# Changing an antibody Fv against a histidine phosphatase

Our target was a histidine phosphatase family protein from Oceanospirillales: MKQLLILRHAKSSWSHPELSDFDRPLNARGQRTAPKMAALVHEHFPDLSLILSSPARRAKETAQAVARRFGGQPHLELEPDLYHADALQIRHCLAGCDERHPCVMLVGHNPGLEECISELDGDFCDPLPTAGLVVLECAIEQWRELGDEDSGRGSVHVTALYLPRQQFPDL

Our starting binder was this antibody Fv: VH: EVKLQESGGGLVQPGGSLKLSCATSGFTFSYYNMYWVRQTPEKRLEWVAYIDHKGIIIYYPDTVKGRFTISRDNAKNTLYLQMSRLKSEDTAMYYCARHRARIGFDYWGQGTTVTVSS VL: DIVLTQSPSSLSASLGDTITITCHASQNTGYHMSWYQQKPGNIPKLLIYKNSKLHTGVPSRFSGSGSGTGFTLTISSLQPEDIATYYCQQEHVFTVTFGGGTKLEIK

The site mixed charge with grease. The target offered the acids E77, E79, D81, D86, D98 and E149, the basic K60, and nonpolar surfaces around F22, L52, P55, P80, Y83, L88 and C93.

I'll label binder residues heavy or light, numbered sequentially along each chain, and call the best design so far the template. Every structure and outcome here came from prediction, and none was measured.

## Heavy H53->K and heavy A101->W

Per the model, heavy H53->K with heavy A101->W probably impaired recognition severely. Heavy H53 had hydrogen-bonded to target D86 and rested against L88 and Q89, while heavy A101 sat against target D81, H92 and C93. The mutant could not be placed reliably. Tryptophan may have been too large for alanine's niche, but either change could have been responsible.

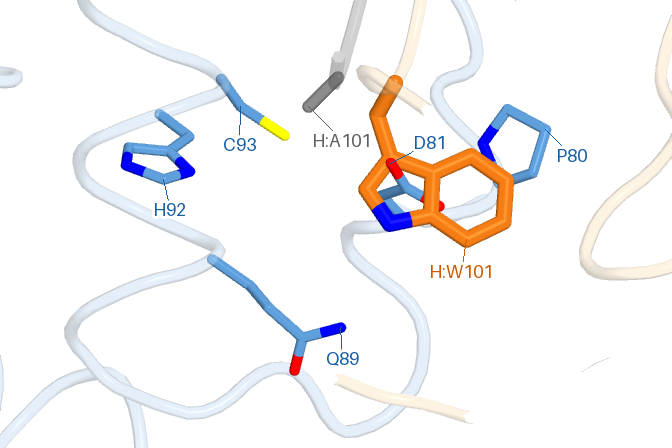
Heavy A101->W laid onto the template's pose near target D81, H92 and C93, with the old side chain gray, the new one orange and target residues blue. Only one of the repeated predictions is pictured each time, with dashes for its possible hydrogen bonds; only those that persist from model to model count as bonds in the text.

## Heavy H53->R and heavy H99->R

With heavy H53->R and heavy H99->R, the predicted grip was far looser than before. Heavy H99 had only grazed target D81, and heavy H53 had bonded to target D86. Both arginines were thus introduced near acids, yet no dependable binding mode emerged. Complementary charge apparently wasn't enough.

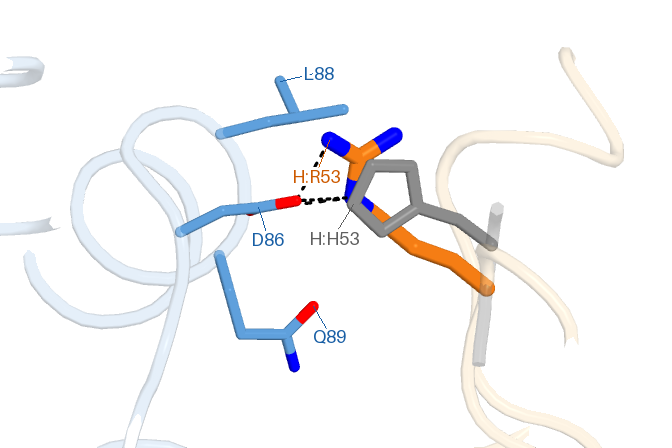
Heavy H53->R with target D86, L88 and Q89.

## Heavy H53->V and light F94->L

In silico, heavy H53->V with light F94->L lowered affinity sharply. Valine could not supply histidine's hydrogen bond to target D86, and leucine lacked the ring that light F94 had laid against target F22 and Y83. Either loss might have mattered, though the mutant's position was too uncertain to tell.

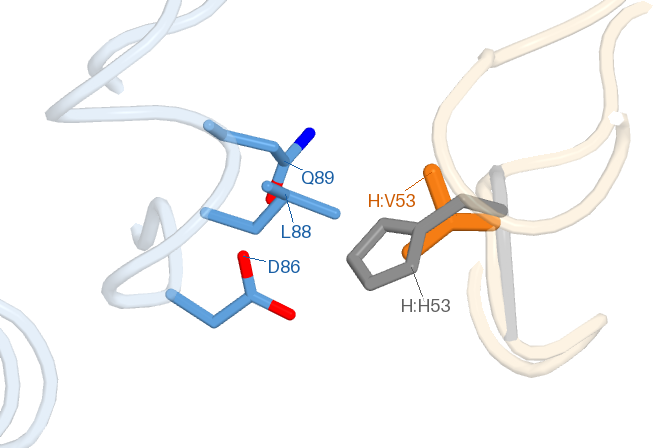
Heavy H53->V laid onto the template's pose, with target D86, L88 and Q89.

## Heavy R102->L and light G30->P

My reading of the prediction was that heavy R102->L with light G30->P greatly weakened binding. Heavy R102 had formed salt bridges with target E77 and E79 while lying along L52, C93 and G96. Light G30 had no lasting contact, but proline could have distorted its loop. Without a credible complex, I couldn't separate those explanations.

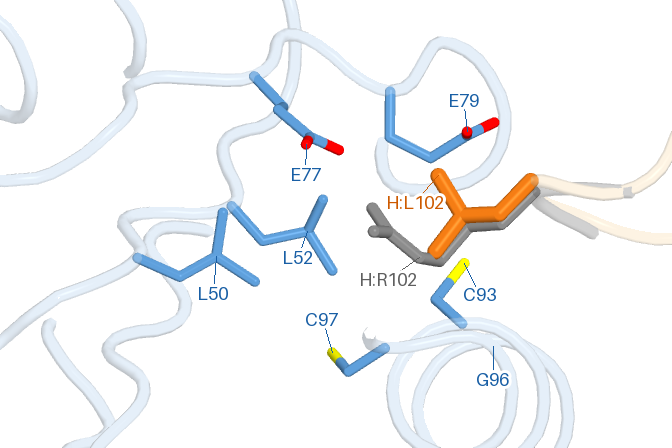
Heavy R102->L among target L52, E77, E79, C93 and G96.

## Light K53->N and light H92->F

Binding was modelled for light K53->N with light H92->F, which hurt it badly and left the pose unresolved. Short, neutral asparagine could not keep the salt bridge from light K53 to target D98. That was a plausible cost, although light H92, which had only brushed target P80, changed too.

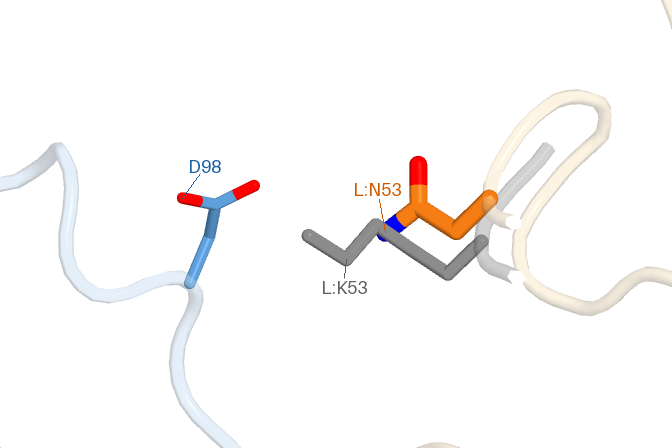
Light K53->N with target D98.

## Heavy Y31->N and light Y31->A

According to the model, heavy Y31->N with light Y31->A probably did great harm to recognition. Heavy Y31 had leaned on target L88 and hydrogen-bonded to E149, and light Y31 had covered target P55, L78 and P80. The mutant found no settled position, perhaps because both chains gave up a broad aromatic surface at once.

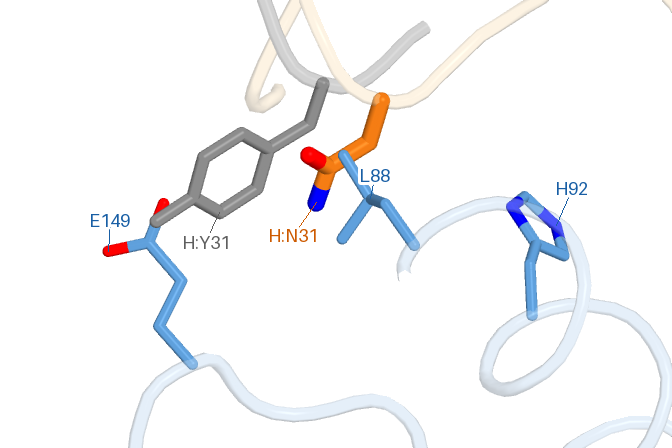
Heavy Y31->N beside target L88, H92 and E149.

## Heavy Y31->L and heavy R102->Y

The mutant carrying heavy Y31->L and heavy R102->Y had a much looser computed grip. Leucine offered no hydroxyl for target E149, and tyrosine no positive charge for target E77 and E79. Lost polar contacts or an awkward ring could have explained it, but the new arrangement was too doubtful to interpret.

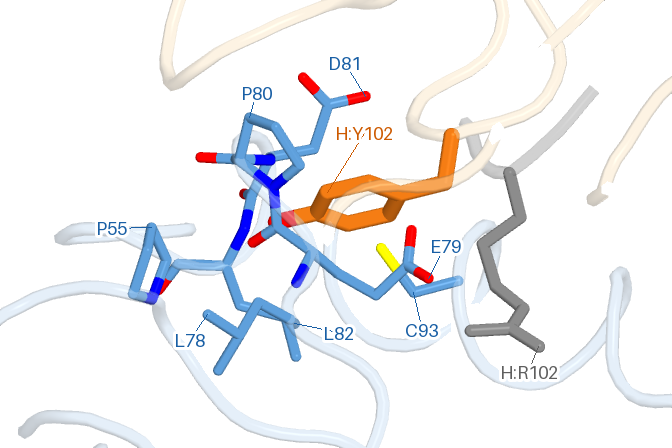
Heavy R102->Y laid onto the template's pose, near target E79, P80, D81 and C93.

## Heavy Y50->W and light V93->E

In silico, heavy Y50->W with light V93->E cut affinity steeply, leaving no trustworthy complex. Heavy Y50 had made no consistent contact, whereas light V93 had nestled among target F22, P55, P80 and Y83. I suspected the cost of burying a carboxylate in that greasy patch, though the bulkier tryptophan may have contributed.

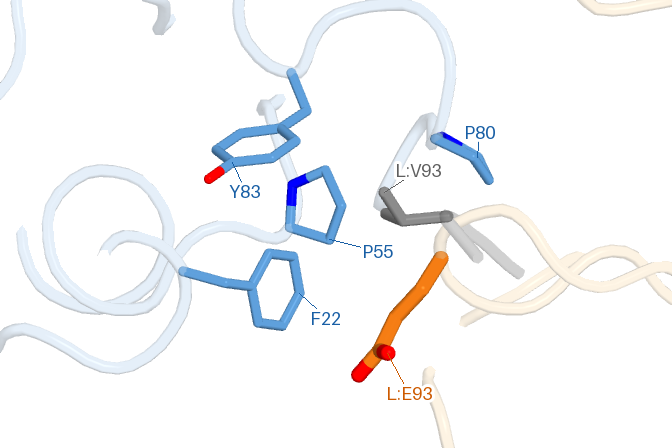
Light V93->E laid onto the template's pose, among target F22, P55, P80 and Y83.

## Light Y31->F and light E91->R

Going by the prediction, my guess was that light Y31->F with light E91->R strengthened binding. Light E91 had merely skimmed target P80, but arginine made a salt bridge with target D81. Light F31 kept target P55 and P80 while letting go of L78.

Elsewhere, heavy R102 gained a backbone hydrogen bond to target D81, heavy Y31 reached target H92, and light H32 met target E77, although light V93 lost target P55 and P80. Trading an acid for a base beside an acidic surface seemed the likeliest benefit, but neither change was tested alone. Both entered the template.

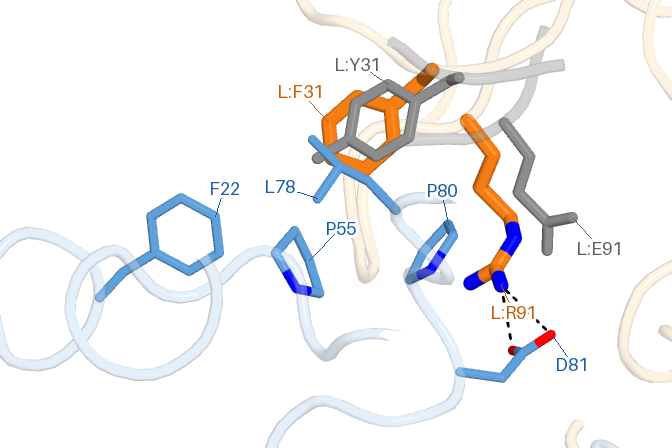
Light Y31->F and light E91->R with target P55, L78, P80 and D81.

## Light F31->V and light H32->P

Binding was computed for light F31->V with light H32->P, which damaged it heavily. Valine had less reach than the ring that had spanned target P55 and P80. Proline removed the histidine touching target E77 and may also have bent the loop. No reliable placement emerged to show which mattered.

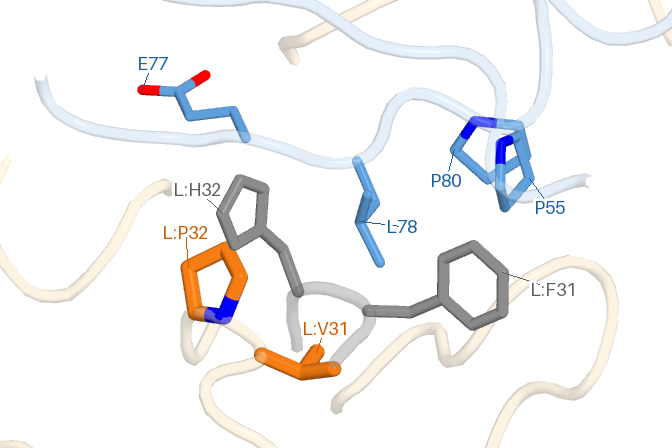
Light F31->V and light H32->P with target P55, E77 and P80.

## Heavy Y31->A and light F31->V

Per the model, heavy Y31->A with light F31->V probably impaired recognition drastically, and the binding mode became unclear. Heavy Y31 had contacted target L88, H92 and E149, and light F31 target P55 and P80. Shrinking both rings had again gone poorly, suggesting that at least one was important.

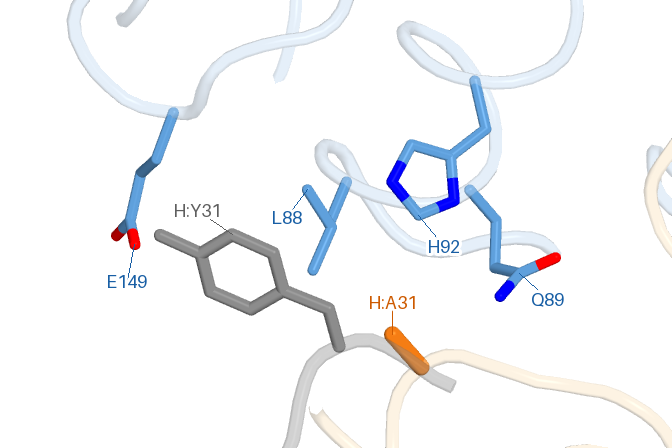
Heavy Y31->A near target L88, H92 and E149.

## Heavy N33->A and light F31->Y

With heavy N33->A and light F31->Y, the expected grip was far looser than the template's, with no convincing pose. Heavy N33 had made only glancing contact with target Q89, and tyrosine at light 31 had already fitted against target P55 and P80 in the starting design. The contacts did not explain this result.

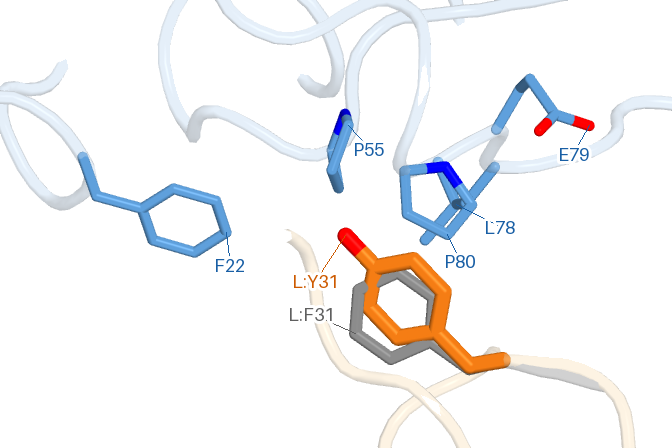
Light F31->Y laid onto the template's pose, near target P55, L78 and P80.

## Heavy R102->G and light G30->D

In silico, heavy R102->G with light G30->D raised affinity. Glycine gave up the salt bridges to target E77 and E79 and the contacts with L52, C93 and G96, keeping only the backbone hydrogen bond to D81. Light position 30, previously just grazing target L78, now formed a salt bridge with target K60.

Nearby, heavy Y32 and heavy R100 replaced heavy Y31 and heavy A101 against target H92. Heavy A101 met target Q89, and heavy H53 left target L88. Perhaps the new salt bridge outweighed the losses, or arginine had contributed less than its contacts suggested. This mutant became the template.

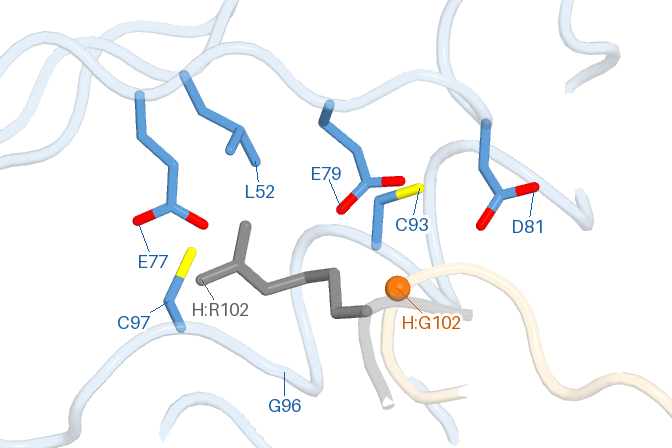
Heavy R102->G with target L52, E77, E79, D81 and C93.

## Heavy G102->M and light T95->S

I read the prediction as saying that heavy G102->M with light T95->S strengthened binding. Methionine kept the backbone hydrogen bond to target D81 and restored packing against L52, E79, C93 and G96. The neighbouring shifts reversed, returning heavy Y31 and heavy A101 to target H92, and heavy H53 to target L88.

Light position 95 had no stable contact before or after. I therefore inferred that a flexible, nonpolar chain filling the space at heavy 102 was the likelier help, although it wasn't isolated. Both changes joined the template.

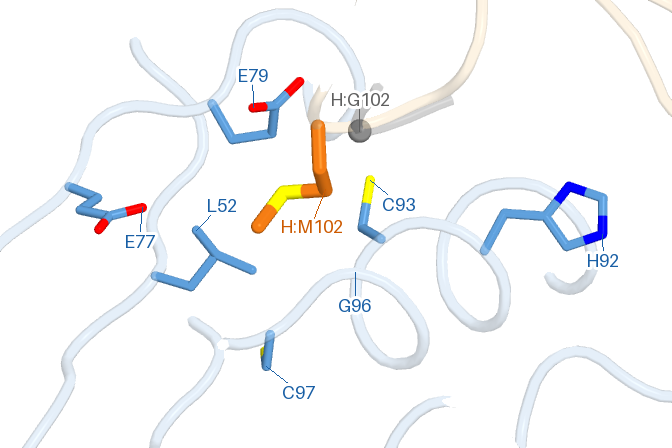
Heavy G102->M among target L52, E79, C93 and G96.

## Light F31->I and light F94->L

Binding was modelled for light F31->I with light F94->L, which hurt it. Isoleucine held target P80 but lost P55, and leucine lost the ring's contact with target Y83. Light D30 picked up target L78, apparently too little compensation. Branched side chains seemed not to cover these surfaces as rings had, and the template stayed as it was.

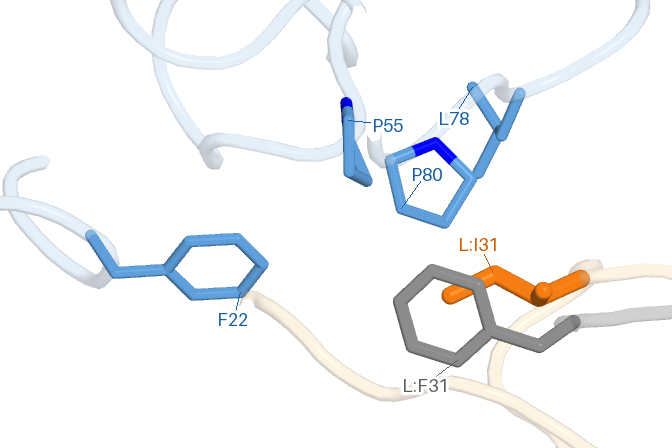
Light F31->I with target F22, P55, L78 and P80.

## The resulting design

The best design carried heavy R102->M with light G30->D, Y31->F, E91->R and T95->S. It was predicted to bind far better than the start, through a confidently modelled interface.

Its sequence was: VH: EVKLQESGGGLVQPGGSLKLSCATSGFTFSYYNMYWVRQTPEKRLEWVAYIDHKGIIIYYPDTVKGRFTISRDNAKNTLYLQMSRLKSEDTAMYYCARHRAMIGFDYWGQGTTVTVSS VL: DIVLTQSPSSLSASLGDTITITCHASQNTDFHMSWYQQKPGNIPKLLIYKNSKLHTGVPSRFSGSGSGTGFTLTISSLQPEDIATYYCQQRHVFSVTFGGGTKLEIK

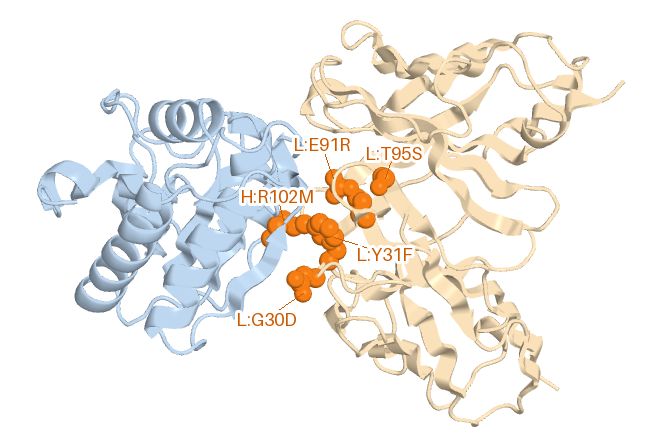
The whole final complex, with the target pale blue, the binder pale orange and side chains that differ from the start as orange spheres.

So what did this target want? The predictions favored well-placed charges: light R91 at target D81 and light D30 at target K60, alongside the original heavy K54, light K50 and light K53 at target D86, E77 and D98, respectively.

They favored rings at heavy 31 against target L88 and H92, at light 31 over target P55 and P80, and at light 94 against target Y83. They also favored keeping the hydrogen-bonding heavy H53, the small heavy A101 and the nonpolar light V93. Heavy 102 needed no positive charge, and the best design used methionine there to cover target L52 and C93 while its backbone bonded to D81.

Because changes came in pairs, the warnings remained tentative. The predictions argued against shrinking those rings, replacing heavy H53, crowding heavy 101, neutralizing light K53, putting an acid at light 93, or introducing proline at light 30 or 32.